Substitutions in an antibody Fv modeled against the molybdopterin synthase sulfur carrier subunit

The target was the molybdopterin synthase sulfur carrier subunit, with the sequence: MSINVLFFARYSEAVGWDSLEVEGDFATVEDLRKTLAADPGFEVLNETSLMCARNQELCNLDEPLQAGDEVAFFPPVTGG

The starting Fv, numbered sequentially along its heavy (HC) and light (LC) chains, was: VH: DVKLQESGGGLVQPGGSLKLSCAASGFTFSDYDFSWVRQTPEKRLEWVAYIRTNANIMYYPDTVKGRFTISRDNAKNTLYLQMNSLKEDTAMYYCARLVDDPYYGRIKFVWGAGTTVTVSS VL: DIQMTQSPSSLSASLGGKVTITCKASQDVMKYLAWYQHKPGKGPRLLIHYADILEPGIPSRFSGSGSGRDYSFSISNLEPEDIATYYCLQTLLNGTFGGGTKLEIK

Predicted complex (target, then binder):
């Protein structure tokens, strides 16, 4: 299945891309996160504070995925 | 010697399709990420596609997303760019190997000589 | 996307002279900035990465500097082989090139 993955804030700078097309078999957002985080350059996705959204709605890592979904990963908002 | 040789360019009508190839030699192809970068007639350089070593992670800018598909055949040491629905895409197309610098550089390119695509009625 | 404004678009200089080219980014690119040389009939050649680190085999008359949004590239003691178009590239996010600078030797 193909998933569109978005990265926001400092995660996009850490990865070097603000969006990627990812191919694979992912039952949940966690499956996607774990697969990416194992790849060099995506280690930021191992942060315990990581937030995610599926199709522009905040979700937990156990959220089920379907082909063509959009998943965003981002850090919590921090105070200045 | 690192070599990147693009082919498959030519003249095509608007709405048409072309598939570019890049044959690579002189290094372990499967160890590297690749990109296609184009130079427009106005001499601007634009990144048009990116693919990681395992061919599961790709990037496309909005200008080509949905029309272009990057792919690789690690057994044949060949990178591809399928270009569909061609419109304002006239350019010299370069295959580029990404060279990692673990300390300071994020992405460094080693480039081929390019192949020309002309979209004209 | 991060826009790169490269100046000048063209310039002409004498052999043995010095030229300076600038790139300004629309945001801080944290020194993830490279300089490329492009001659007709060849692929671009990497000269400098991380704003100021000279690539192996590149003559020391090429140099780069800068941080944040403002970067400069210089060639001292100009030689005929320096006739080329020069480009900056930011690699912090999505990679974008400057518009290029055509160098002629008079």

All structures were computed rather than measured, so every effect on binding below is a prediction.

In round 1, the starting design served as the template, and HC arginine 52 was changed to lysine and LC leucine 93 to glutamate. Arg52, in CDR-H2, had formed a salt bridge with target Asp39, hydrogen bonded to the Pro40 backbone and rested against Phe42. Leu93, in CDR-L3, had packed against target Ser12, Trp17 and Asp18. The variant was predicted to bind far less strongly than the template and was set aside. Lys52 only leaned on Asp39 and Phe42, while Glu93 hydrogen bonded to Ser12 but left Trp17 and brought its negative charge close to Asp18. That repulsion was a plausible cause, although the two substitutions could not be separated.

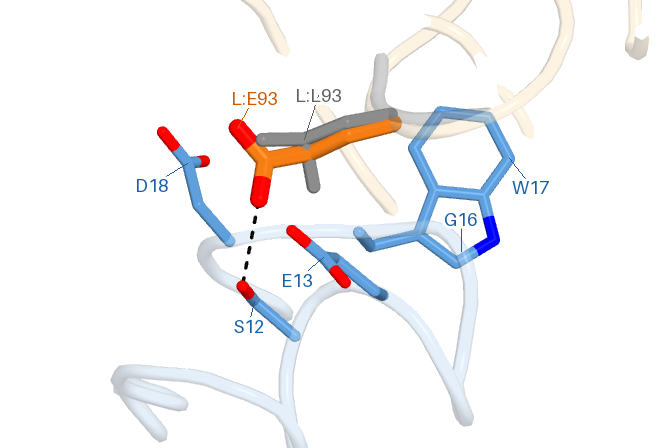
LC leucine 93 to glutamate beside target Ser12, Trp17 and Asp18, with the old side chain gray, the new one orange and target residues blue. The close-ups each come from a single predicted structure, whose polar contacts are dashed; the text counts only contacts that most of the models share.

Round 2 changed HC asparagine 56 to proline and LC leucine 93 to glutamine. Asn56, in CDR-H2, had shared a main-chain hydrogen bond with target Glu23, and Leu93 had lain against Ser12, Trp17 and Asp18. The pair amounted to a loss for modeled binding, and the template stood. Pro56 kept the main-chain bond and packed on Glu23. Gln93 bonded to Ser12 and touched Asp18, but not Trp17. Even an uncharged polar group may have been a poor exchange for leucine there, though proline could also have strained its loop.

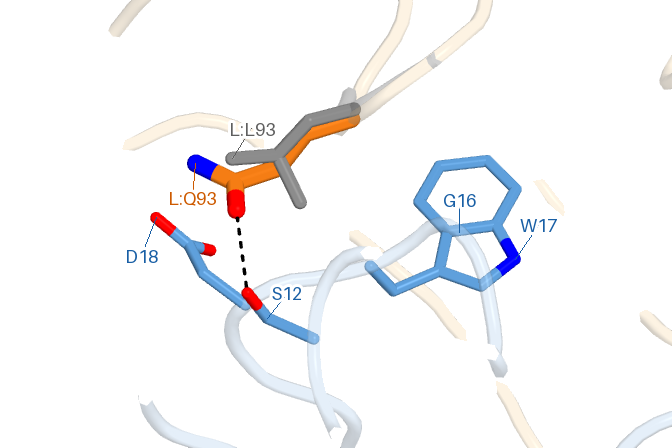
LC leucine 93 to glutamine, with target Ser12, Gly16, Trp17 and Asp18.

Round 3 combined HC arginine 52 to asparagine with LC leucine 92 to phenylalanine. Arg52 had engaged target Asp39, Pro40 and Phe42, and Leu92, in CDR-L3, had packed on Glu13. Predicted affinity improved, and the variant became the template. Asn52 merely grazed Asp39, and Phe92 lay on Glu13 as leucine had. Elsewhere, HC Lys65 gained a hydrogen bond to target Ser19 and HC Ile57 lost touch with Val22. These contacts did not readily explain the gain, but the salt bridge was evidently dispensable.

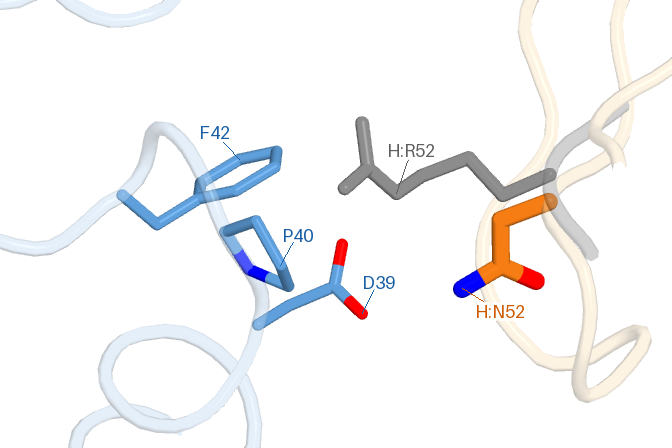
HC arginine 52 to asparagine, with target Asp39, Pro40 and Phe42.

Round 4 changed HC asparagine 56 to lysine and HC methionine 58 to asparagine. These CDR-H2 residues had made main-chain hydrogen bonds with a target strand, at Glu23 and Glu21 respectively, and Met58 had also packed on Glu21. Together the changes decreased computed affinity and were not kept. The main-chain bonds survived, but Lys56 formed no salt bridge and Asn58 did not pack on Glu21. HC Tyr60 picked up contact with Glu21, and HC Lys65 released Ser19. A short polar side chain at 58 may have covered the strand less well.

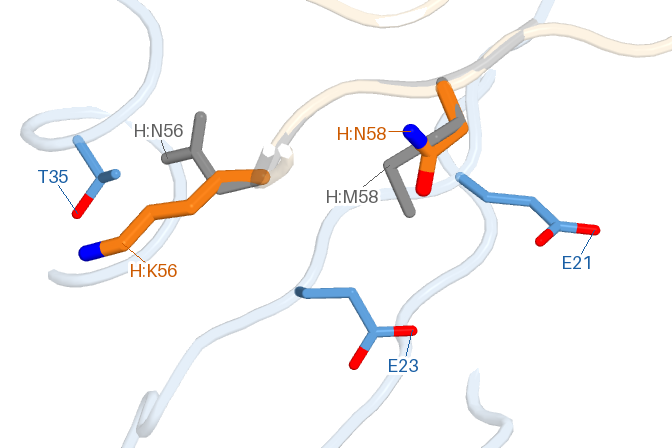
HC asparagine 56 to lysine and methionine 58 to asparagine, with target Glu21, Glu23 and Thr35.

Round 5 paired HC asparagine 56 to tyrosine with LC leucine 93 to histidine, replacing the main-chain partner of target Glu23 and the side chain that lay on Ser12, Trp17 and Asp18. The combination severely impaired predicted binding, and the template was retained. Tyr56 kept the Glu23 bond, packed on Val22, Thr35 and Asp39, and hydrogen bonded to Asp39. His93 kept the leucine contacts, reached Gly16, and bonded to Ser12 and the Asp18 backbone. HC Arg106 lost its hydrogen bond to the Glu13 backbone. The richer contacts did not account for the result, although burying polar groups may have cost more than their new bonds repaid.

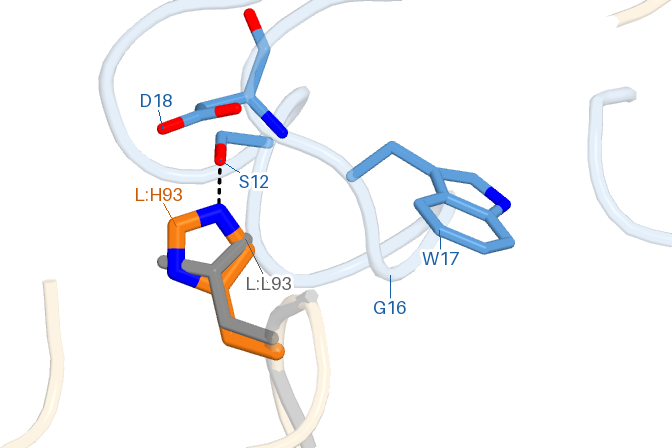
LC leucine 93 to histidine, with target Ser12, Gly16, Trp17 and Asp18.

Round 6 tested HC asparagine 56 to tyrosine with LC asparagine 94 to histidine. Asn56 had bonded to target Glu23. Asn94, in CDR-L3, had made a main-chain hydrogen bond with Gly16 and bonded to both the backbone and side chain of Asp18. This variant was expected to bind less strongly than the template and was dropped. Tyr56 repeated its contacts from round 5, and HC Lys65 lost Ser19. His94 held Gly16 and packed on Trp17 but gave up Asp18, suggesting that the small amide suited this target loop better than a ring. Tyr56, common to rounds 5 and 6, may also have contributed.

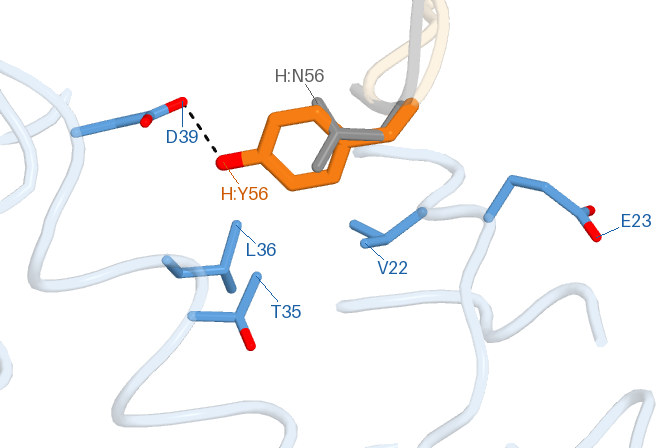
HC asparagine 56 to tyrosine, with target Val22, Glu23, Thr35, Leu36 and Asp39.

Round 7 changed HC asparagine 52 to aspartate and LC asparagine 94 to isoleucine. Asn52 had only brushed target Asp39, whereas Asn94 had bonded to Gly16 and Asp18. The result was a large loss for predicted binding, leaving the template in place. The variant could not be placed reliably on the target, so its contacts were unknown. Aspartate would have put a negative charge near Asp39, and an isoleucine side chain cannot hydrogen bond to Asp18; either might have been responsible.

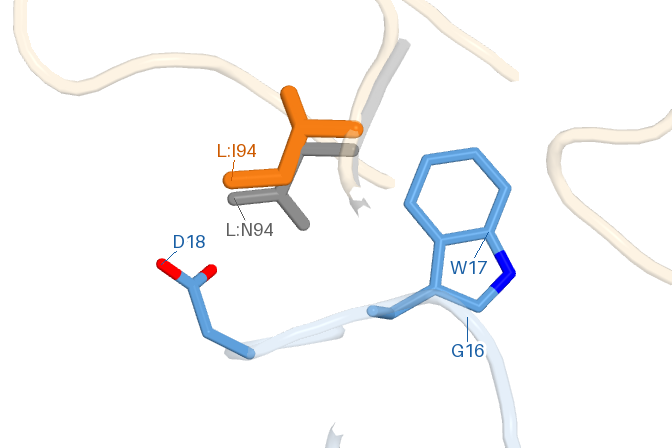
LC asparagine 94 to isoleucine, with target Gly16, Trp17 and Asp18.

Round 8 introduced HC methionine 58 to phenylalanine and LC leucine 93 to isoleucine. Met58 had bonded to and packed on target Glu21, and Leu93 had touched Ser12, Trp17 and Asp18. Computed affinity improved, and both substitutions entered the template. Phe58 preserved the Glu21 interactions, and Ile93 added Glu13 to the leucine contacts. HC Lys65 again lost Ser19, so that bond appeared inessential. The branched isoleucine may have fitted its site more closely while remaining nonpolar, and the ring may have covered the strand better, but neither was tested alone.

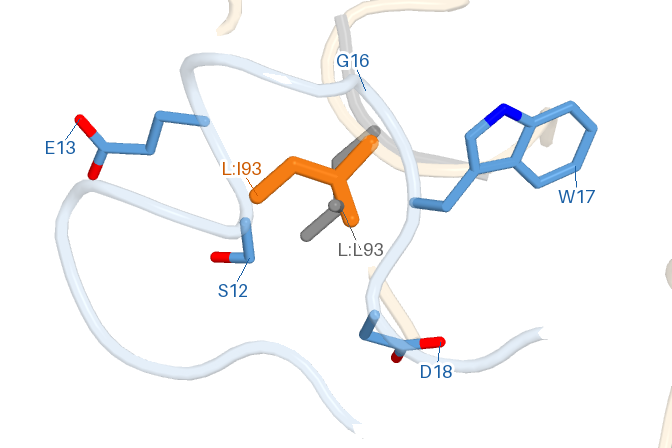
LC leucine 93 to isoleucine, with target Ser12, Glu13, Gly16, Trp17 and Asp18.

Round 9 changed HC isoleucine 57 to tyrosine and LC phenylalanine 92 to aspartate. Ile57, in CDR-H2, had sat against a hydrophobic patch formed by target Leu20, Leu36 and Phe42, and Phe92 had rested on Glu13. The changes sharply decreased predicted affinity and were discarded. No dependable model of the complex emerged. Tyrosine may have been too bulky for the patch, and aspartate may have been repelled by Glu13.

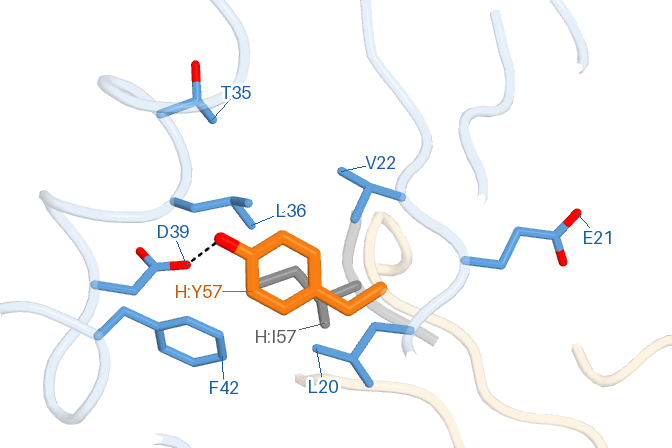
HC isoleucine 57 to tyrosine, with target residues including Leu20, Val22, Leu36 and Phe42.

Round 10 combined HC phenylalanine 58 to tyrosine with LC phenylalanine 92 to isoleucine. The two rings had packed on target Glu21 and Glu13, respectively. The pair left modeled binding essentially where it was, and the template was not replaced. Tyr58 kept the main-chain bond to Glu21 but packed on Glu23 instead, and Ile92 still touched Glu13. Position 58 thus seemed to tolerate a hydroxyl on its ring, and position 92 seemed not to need a ring at all.

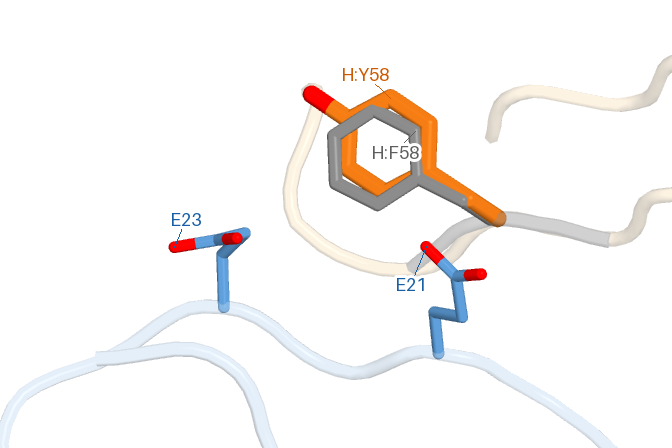
HC phenylalanine 58 to tyrosine, with target Glu21 and Glu23.

Round 11 changed HC tyrosine 50 to isoleucine and HC tyrosine 59 to serine, at two CDR-H2 positions that had packed on target Trp17. The variant was predicted to bind less strongly than the template and was not carried forward. Both new residues still touched Trp17, and Ser59 hydrogen bonded to the Ser19 backbone. HC Arg106 gained contact with Gly16, and LC Asn94 with Trp17. The smaller side chains probably enclosed the indole less completely than the aromatic rings had.

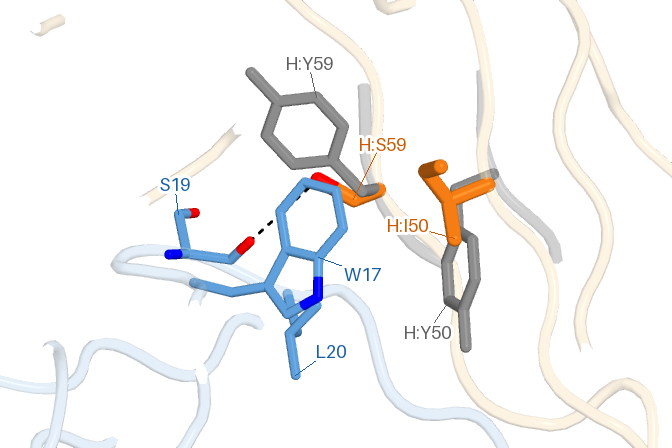
HC tyrosine 50 to isoleucine and tyrosine 59 to serine, with target Trp17, Ser19 and Leu20.

Round 12 changed HC aspartate 100 to tyrosine and HC isoleucine 107 to alanine, both in CDR-H3. Asp100 had made no consistent target contact, and Ile107 had only skimmed Trp17. The pair was a gain for predicted binding and became the template. Tyr100 packed on target Pro40 and Gly41, while Ala107 had no lasting contact. HC Arg106 traded its hydrogen bond to the Glu13 backbone for one to the Val15 backbone and settled against Trp17. The gain could have come from the new ring contact, from removing a negative charge near an acidic target, or from room that alanine left for Arg106.

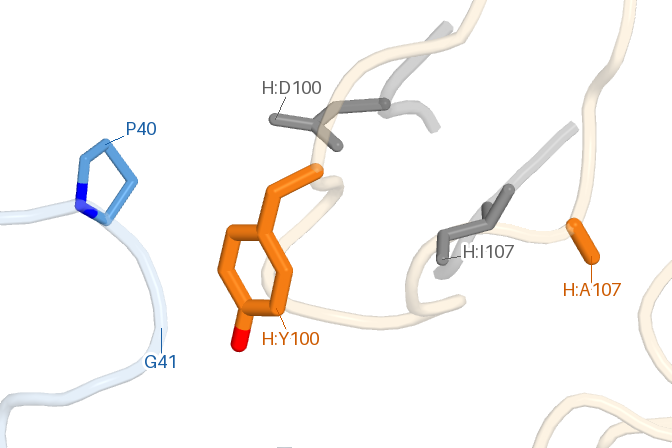
HC aspartate 100 to tyrosine and isoleucine 107 to alanine, with target Pro40 and Gly41 and the earlier binder superposed on the variant's pose.

Round 13 paired HC asparagine 56 to lysine with HC arginine 106 to proline. Asn56 had bonded to target Glu23, and Arg106, in CDR-H3, had bonded to the backbones of Val15 and Pro40 while packing on Trp17. Computed affinity was compromised, and the template stood. Lys56 retained the main-chain bond, but Pro106 made no stable contact. HC Tyr100 also lost Pro40 and Gly41, and HC Ile57 lost a contact with Asp39. Arginine had probably anchored CDR-H3 across two target segments, which proline could not do, although Lys56 had also appeared in the weaker prediction of round 4.

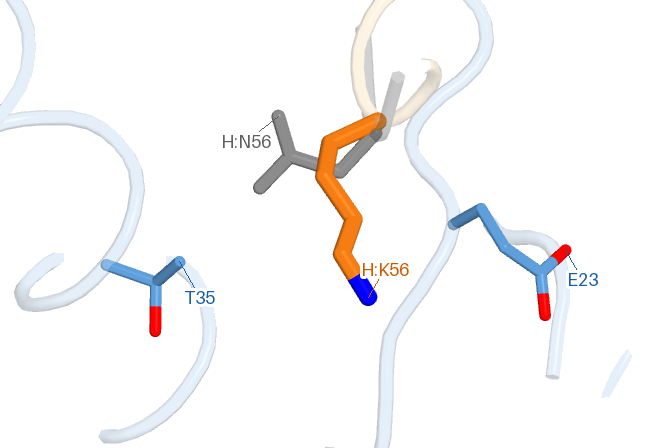
HC asparagine 56 to lysine, with target Glu23 and Thr35.

Round 14 changed HC asparagine 54 to phenylalanine and LC phenylalanine 92 to leucine. Asn54, in CDR-H2, had made only glancing contact with target Asp39, and Phe92 had packed on Glu13. The changes did not appreciably alter predicted affinity and were not adopted. Phe54 remained at the margin of Asp39, and Leu92 packed on Glu13. Since restoring leucine had no apparent cost here, the gain in round 3 may have owed more to position 52.

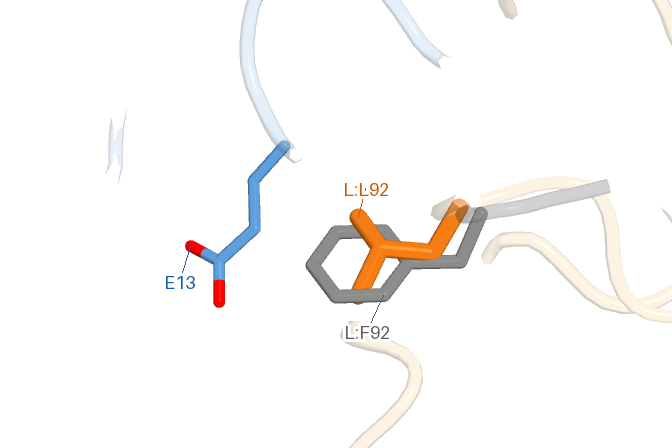
LC phenylalanine 92 to leucine, with target Glu13.

Round 15 changed HC phenylalanine 58 to lysine and LC isoleucine 93 to serine. Phe58 had bonded to and covered target Glu21, and Ile93 had packed on Ser12, Glu13, Trp17 and Asp18. The combination impaired modeled binding and was set aside. Lys58 kept only the main-chain bond, with no salt bridge, and Ser93 scarcely reached Gly16 and Asp18. The loss of nonpolar packing at either site or both was the likely reason.

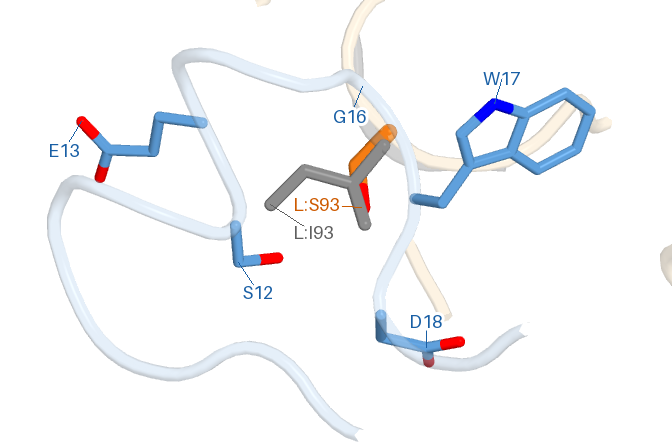
LC isoleucine 93 to serine, with target Ser12, Glu13, Gly16, Trp17 and Asp18.

The best design was the template from round 12, which carried HC Asn52, Phe58, Tyr100 and Ala107 and LC Phe92 and Ile93. Its interface was modeled with confidence, with Asn52 now hydrogen bonded to target Asp39, and it was predicted to bind far more strongly than the starting Fv.

Its sequence was: VH: DVKLQESGGGLVQPGGSLKLSCAASGFTFSDYDFSWVRQTPEKRLEWVAYINTNANIFYYPDTVKGRFTISRDNAKNTLYLQMNSLKEDTAMYYCARLVYDPYYGRAKFVWGAGTTVTVSS VL: DIQMTQSPSSLSASLGGKVTITCKASQDVMKYLAWYQHKPGKGPRLLIHYADILEPGIPSRFSGSGSGRDYSFSISNLEPEDIATYYCLQTFINGTFGGGTKLEIK

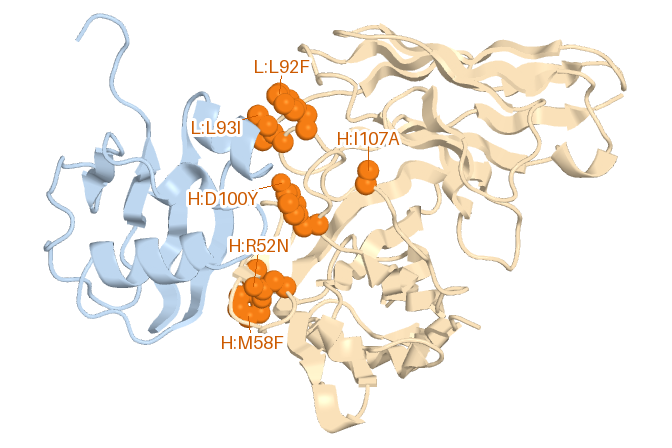
The final complex, with the target pale blue, the binder pale orange and side chains that differ from the start as orange spheres.

With the caution that substitutions were always made in pairs, the predictions favored a binder that surrounded target Trp17 with HC Trp47, Tyr50, Tyr59 and Arg106 and a branched nonpolar residue at LC 93. They favored main-chain pairing with target Glu21 and Glu23, using asparagine at HC 56 and an aromatic ring at HC 58, and an aliphatic HC Ile57 on the Leu20, Leu36 and Phe42 patch. Small neutral amides suited the target's aspartates, with HC Asn52 at Asp39 and LC Asn94 at Asp18. In CDR-H3, Arg106 bonding to the target backbone and Tyr100 on Pro40 and Gly41, together with Ala107, were preferred. LC 92 accepted leucine, isoleucine or phenylalanine.

The predictions disfavored variants that put acidic residues near target Glu13, Asp18 or Asp39, polar residues at LC 93, smaller residues at HC 50 and 59, or tyrosine at HC 57. Lysines introduced near the target's acidic residues formed no salt bridges, and extra hydrogen bonds alone were no guide to stronger predicted binding.